# Editing a minibinder against a Nocardia cupin protein

The target was a cupin domain-containing protein from Nocardia, possibly just one domain of it, and the binder was an 80-residue miniprotein. All structures and binding outcomes here are computational predictions, not measured results.

Target sequence: MKENLMYLEPKQAKVIFPPDIFTGLGWIDFIYRGRELSQARLNTLLFSPGSRTAWHCIGLGQTLHVTEGSGLVVARDEFVIPVRTGDTVRISPGEEYWQGAMPDSFVSMLALWEGDEVVVGEHIPDAEYAAAVSVARRLPAG

Starting binder: MDLEEISKLLKEKIKELDGWKFRLVESDNSIVLYAYRKKKKKIIMFMIPANIEGIDDPEEIAEELFEEAKEAYERYKKRR

The binder's third strand ran along the target's edge, with Ile43, Met45 and Met47 making backbone hydrogen bonds to the target's Val120, Val118 and Asp116, respectively. Binder residues Val25, Val32, Tyr34 and Pro49 covered a nonpolar patch formed by the target's Val15, Pro18 and Phe30. The binder's second helix faced a more polar surface, including Arg33, Gln39 and Glu117. Each round edited the binder, starting from the best version so far, called the working design.

## Round 1

Phe46 to Asn and Ile48 to Val were together expected to reduce affinity. Both smaller third-strand side chains reached less of the target: position 46 lost Glu117 and position 48 lost Asp116. The backbone bond from binder Met47 to Asp116 also disappeared, suggesting looser strand pairing. The edits were discarded.

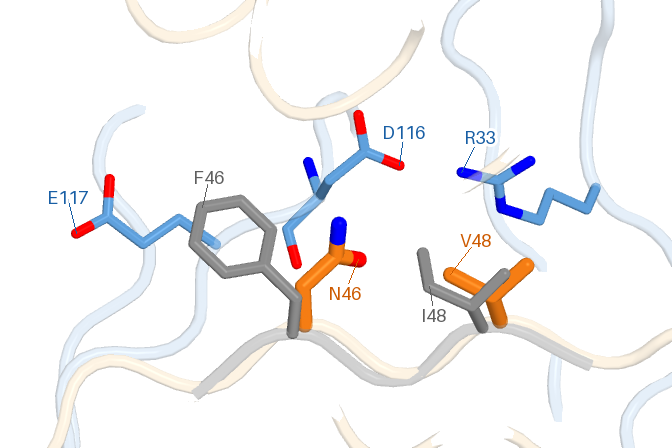
Phe46 to Asn and Ile48 to Val near target Arg33, Asp116 and Glu117, with old side chains gray, new ones orange and target residues blue. Only one of the repeated predictions is pictured each time, with dashes for its possible hydrogen bonds; a bond that most other predictions lack is treated as absent in the text.

## Round 2

Phe46 to Leu and Arg75 to Phe were predicted to be beneficial, and the pair entered the working design. On the second helix, Arg75 had formed a salt bridge with the target's Asp116, but sat close to its positively charged Arg33 and Arg41. Phe75 instead rested against target Gln39, Leu60 and Gly115, plausibly relieving repulsion while burying nonpolar surface. Leu46 still touched target Glu117. Neither edit could be credited alone.

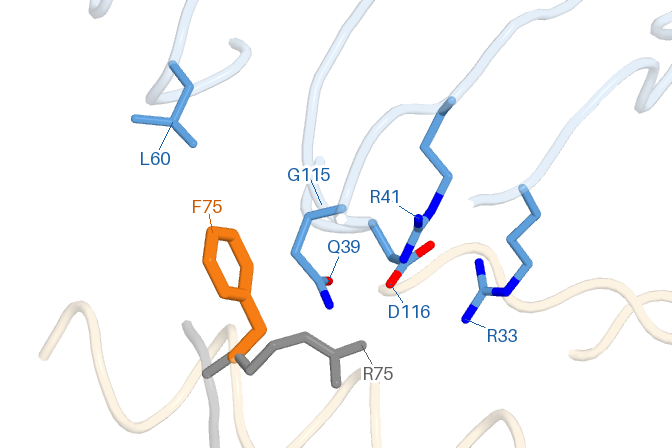
Arg75 to Phe among target Arg33, Gln39, Arg41, Leu60, Gly115 and Asp116.

## Round 3

With Val32 to Tyr and Asn51 to Tyr, the modelled interaction got much weaker. On the second strand, Tyr32 retained the target's Val15 and Phe30 and hydrogen-bonded to its Ala13 backbone, while Tyr51 reached its Pro10. However, binder Val25, Met45 and Met47 all lost nonpolar contacts, so the added bulk may have pried the surfaces apart. Neither edit was kept.

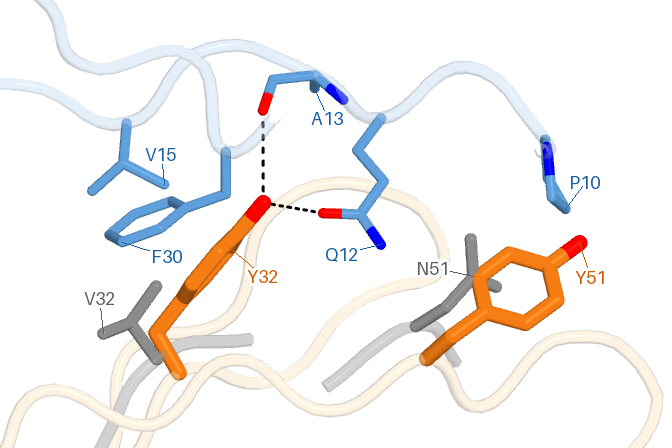
Val32 to Tyr and Asn51 to Tyr beside target Pro10, Ala13, Val15 and Phe30.

## Round 4

Met45 to Arg and Leu46 to Lys made the binder far less likely to bind, by the model. Met45 had nestled among the target's Ile21, Val118 and Val120, whereas the arginine side chain touched only Ile21. A charge probably suited this greasy site poorly. Lys46 lay against target Asp116 and Glu117 without forming a salt bridge. The working design stood.

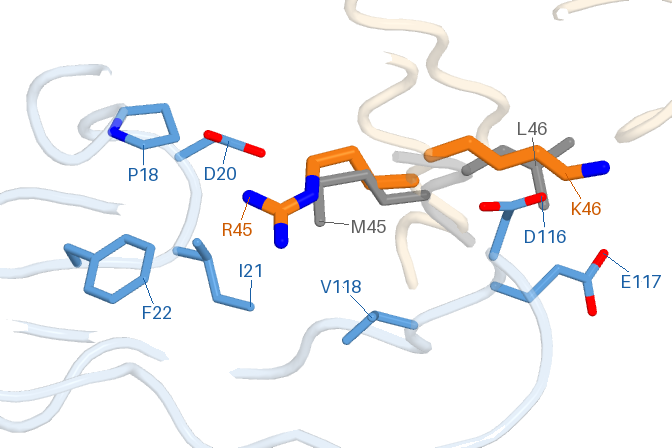
Met45 to Arg and Leu46 to Lys near target Ile21, Asp116, Glu117 and Val118.

## Round 5

Ser27 to Ala and Asp28 to Glu, both in a loop, were predicted to be neutral. Ala27 gave up a hydrogen bond to the target's Lys14 backbone and touched its Ala13, which Glu28 only grazed. Binder Asn29 also lost its hydrogen bonds to the target backbone, suggesting that this loop's polar contacts mattered little. The edits were not adopted.

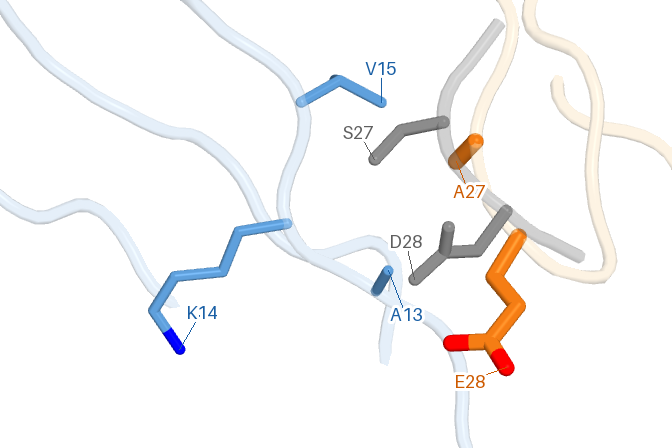
Ser27 to Ala and Asp28 to Glu alongside target Ala13, Lys14 and Val15.

## Round 6

Asn29 to Lys and Phe75 to Glu were predicted to be harmful. Lys29 lost the hydrogen bonds to the target's Lys11 and Ala13 backbone, and Glu75 kept target Gln39 but left Leu60 and Gly115. Since the loop bonds had seemed dispensable in round 5, losing the aromatic ring was the likelier cause. Both edits were dropped.

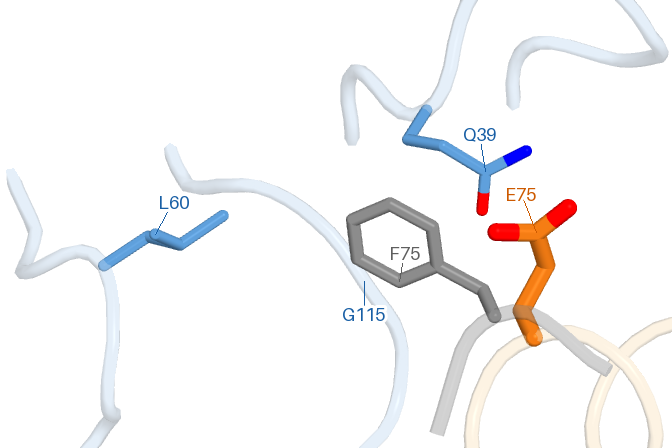
Phe75 to Glu facing target Gln39, Leu60 and Gly115.

## Round 7

Tyr36 to Asn and Glu68 to Asp left the expected affinity about the same. Asn36, on the second strand, still hydrogen-bonded to the target's Asp20, and Asp68, on the second helix, preserved the salt bridges to its Arg33 and Arg35. Shorter side chains apparently sufficed when the polar pairing survived. The working design was unchanged.

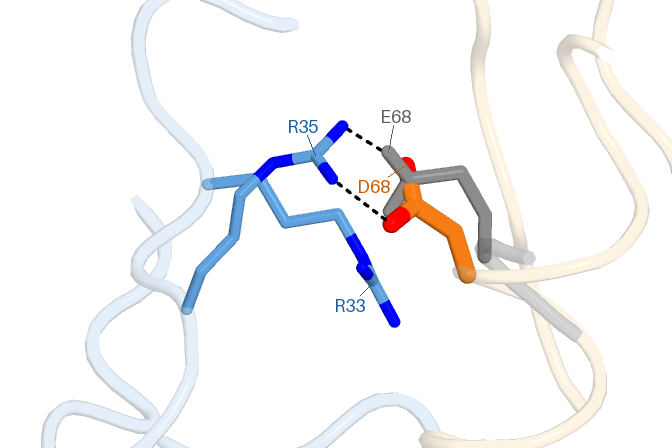
Glu68 to Asp opposite target Arg33 and Arg35.

## Round 8

Ile43 to Lys and Met47 to Gln were expected to enhance affinity, and both were carried forward. These third-strand positions kept their backbone bonds to the target's Val120 and Asp116. Gln47 stayed against target Phe30 but lost Ile28 and Trp113, while binder Arg23 and Asn29 gained contact with target Asp20 and Gln12, respectively. The contacts did not readily explain the improvement, though a positive lysine might have complemented this acidic region of the target.

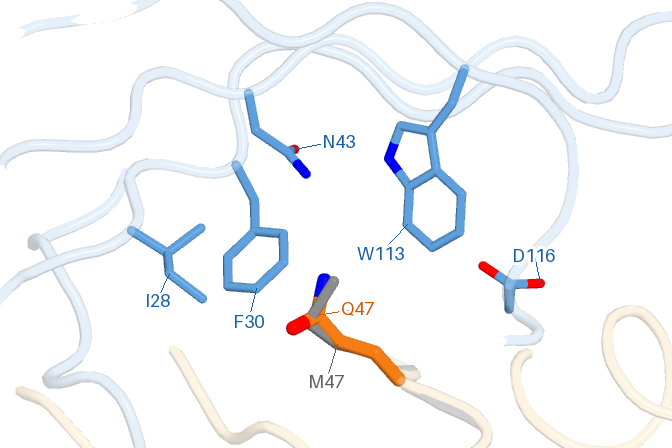
Met47 to Gln near target Ile28, Phe30, Asn43, Trp113 and Asp116.

## Round 9

After Ile44 to Val and Gln47 to Leu, the modelled interaction got weaker. Val44 still touched the target's Glu117, and Leu47 added its Ile21 and Val118 to the existing Phe30 contact. The extra nonpolar contact brought no predicted gain, and the loss had no obvious structural cause. The pair was set aside.

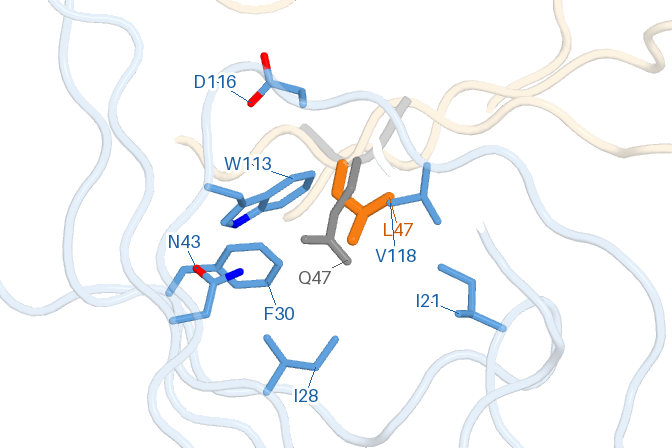
Gln47 to Leu among target Ile21, Phe30, Asp116 and Val118.

## Round 10

Gln47 to Leu and Tyr76 to Trp were predicted to be strongly deleterious. Leu47 again reached the target's Val118, and Trp76, on the second helix, added a hydrogen bond to its Glu117. Binder Arg23 and Asn29 gave up some contacts, but these changes scarcely accounted for so large a drop. The working design kept Gln47 and Tyr76.

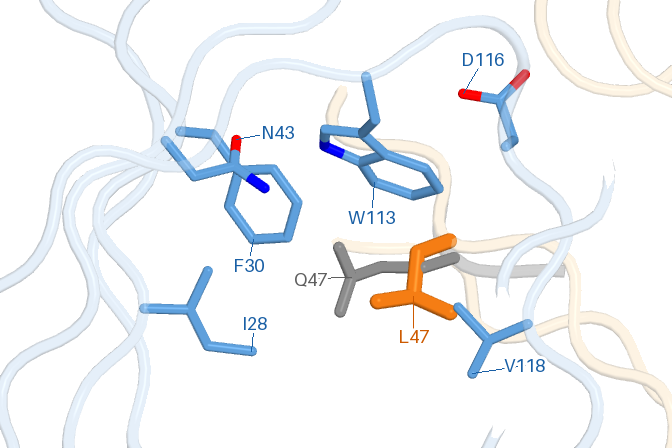
Gln47 to Leu beside target Phe30, Trp113, Asp116 and Val118.

## Round 11

Lys38 to Gln and Tyr76 to Trp made binding less likely, by the model, and were rejected. Position 38, on the second strand, had no lasting target contact with either side chain. Suspicion therefore fell on Trp76, whose larger ring may have fitted less well despite its hydrogen bond to the target's Glu117.

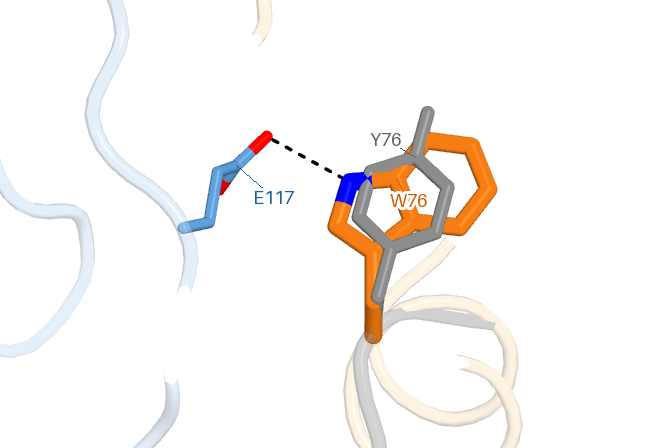
Tyr76 to Trp against target Glu117.

## Round 12

Met45 to Ile and Tyr76 to Trp were expected to reduce affinity. Ile45 retained the target's Ile21 and Val120, but lost side-chain contact with Val118 while keeping the backbone bond. Trp76 bonded to target Glu117 as before, and the two edits' effects could not be separated. Neither was retained.

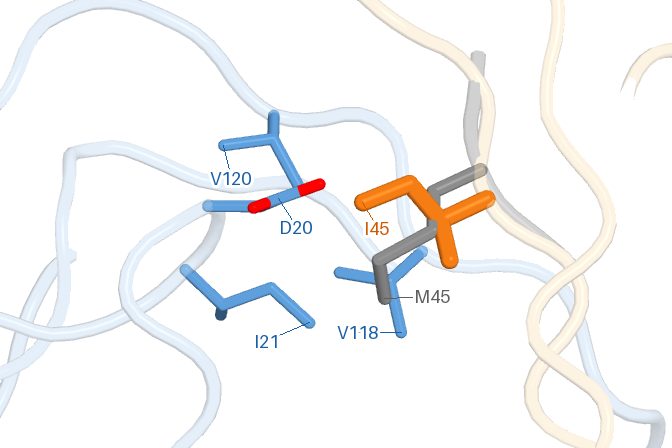
Met45 to Ile near target Asp20, Ile21, Val118 and Val120.

## Round 13

The model predicted Tyr34 to Phe and Met45 to Ile to be deleterious. On the second strand, Phe34 covered the target's Pro18 as tyrosine had, while Ile45 again lost side-chain contact with its Val118. A short, branched side chain probably filled this site less well than flexible methionine. The working design stayed as it was.

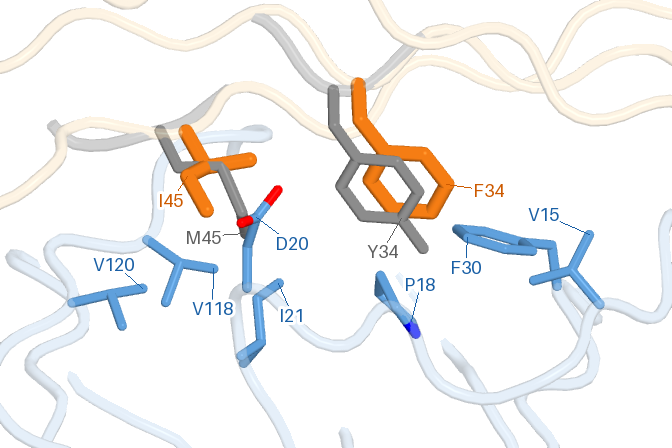
Tyr34 to Phe and Met45 to Ile near target Pro18, Ile21, Val118 and Val120.

## Round 14

Gln47 to Val and Pro49 to Trp weakened the modelled interaction and were discarded. Val47 kept the target's Phe30 and the backbone bond to its Asp116. Further along the third strand, Trp49 extended beyond target Phe30 and Arg33 to Gln12, Tyr32, Arg41 and Trp113. That wider reach may not have compensated for losing proline's rigidity or glutamine's polarity.

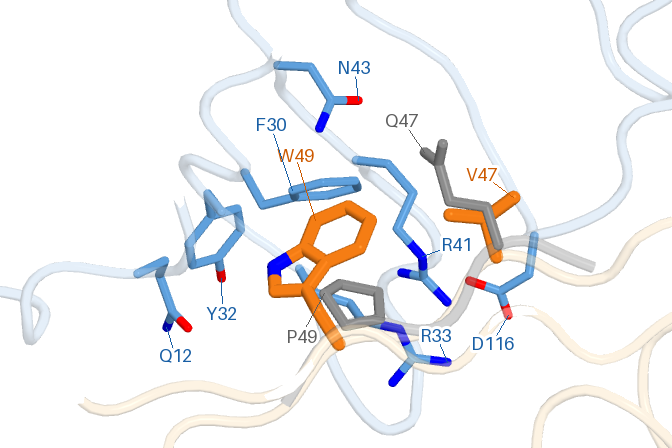
Gln47 to Val and Pro49 to Trp among target Gln12, Phe30, Tyr32, Arg33 and Arg41.

## Round 15

Met45 to Pro and Glu68 to Ala were expected to reduce affinity sharply. The model could no longer place the binder reliably, so new contacts could not be assessed. Proline lacks the amide hydrogen used in strand pairing and probably disrupted the link to the target's Val118. Alanine could not replace the salt bridges to its Arg33 and Arg35. Both edits were dropped.

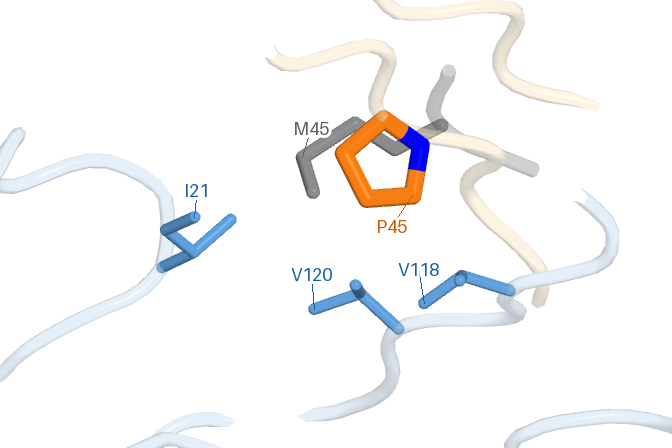
Met45 to Pro, shown with target Ile21, Val118 and Val120.

## Round 16

Lys42 to Met and Lys43 to Ala were predicted to be very harmful. On the third strand, Met42 touched the target's Val120 as well as Val119, and Ala43 kept its backbone bond to Val120. The direct contacts offered little explanation, but removing both positive charges may have cost attraction to the target's nearby Glu96 and Asp20. The lysines stayed.

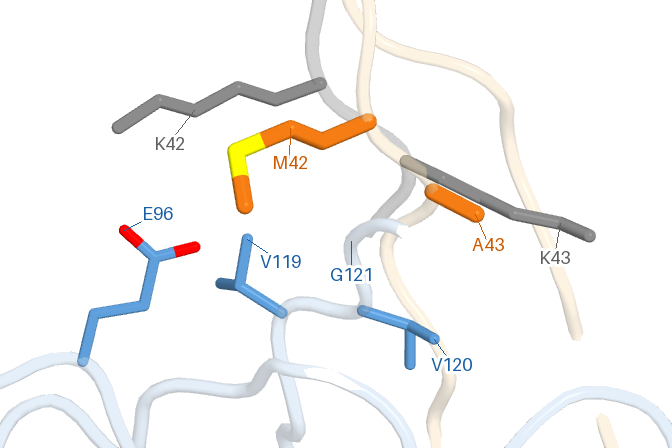
Lys42 to Met and Lys43 to Ala near target Glu96, Val119 and Val120.

## Round 17

With Ala72 to Gln and Arg79 to His, both on the second helix, binding became much less likely by the model. Gln72 added hydrogen bonds to the target's Gln39 and Asp116 backbone, but His79 lost both the salt bridge to its Glu117 and the contact with its Leu60. That loss, or crowding at position 72, could have been responsible. The edits were not kept.

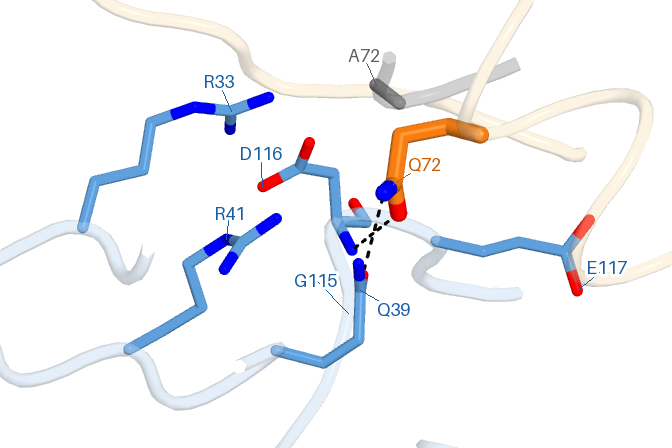
Ala72 to Gln near target Gln39, Gly115, Asp116 and Glu117.

## The resulting design

The best design overall was the one from round 8, combining Ile43 to Lys, Phe46 to Leu, Met47 to Gln and Arg75 to Phe. It was predicted to bind far better than the starting design, with a confidently modelled interface.

Final binder: MDLEEISKLLKEKIKELDGWKFRLVESDNSIVLYAYRKKKKKKIMLQIPANIEGIDDPEEIAEELFEEAKEAYEFYKKRR

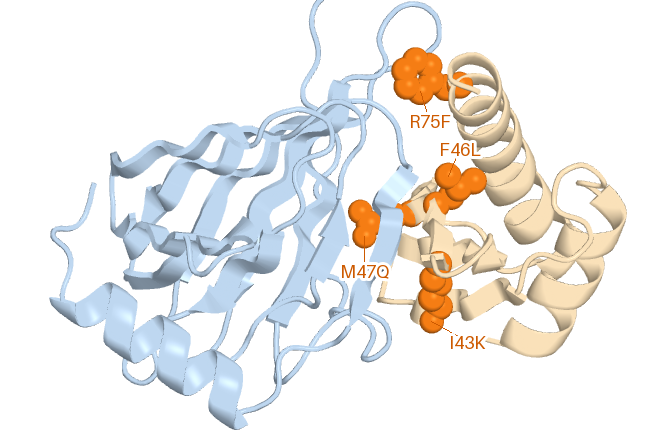
The final complex, with the target pale blue, the binder pale orange and side chains that differ from the start as orange spheres.

## What the predictions favored

The interface centered on backbone pairing of binder positions 43, 45 and 47 with the target's Val120, Val118 and Asp116. Although edits were always tested in pairs, the predictions favored lysines at 42 and 43, methionine at 45 against the target's Ile21, Val118 and Val120, leucine at 46 and glutamine at 47. Compact Val32 and Pro49 were preferred where the binder covered the target's Phe30.

On the binder's second helix, the predictions favored an acid at 68 facing the target's Arg33 and Arg35, a small residue at 72, phenylalanine at 75 against its Leu60, and Tyr76 and Arg79 beside its Glu117. The loop at binder positions 27 and 28 appeared tolerant.

The model disfavored designs with proline, arginine or isoleucine at 45, leucine or valine at 47, a charge at 75, or bulkier aromatic side chains at 32, 49 and 76. Additional contacts alone were a poor guide to predicted affinity.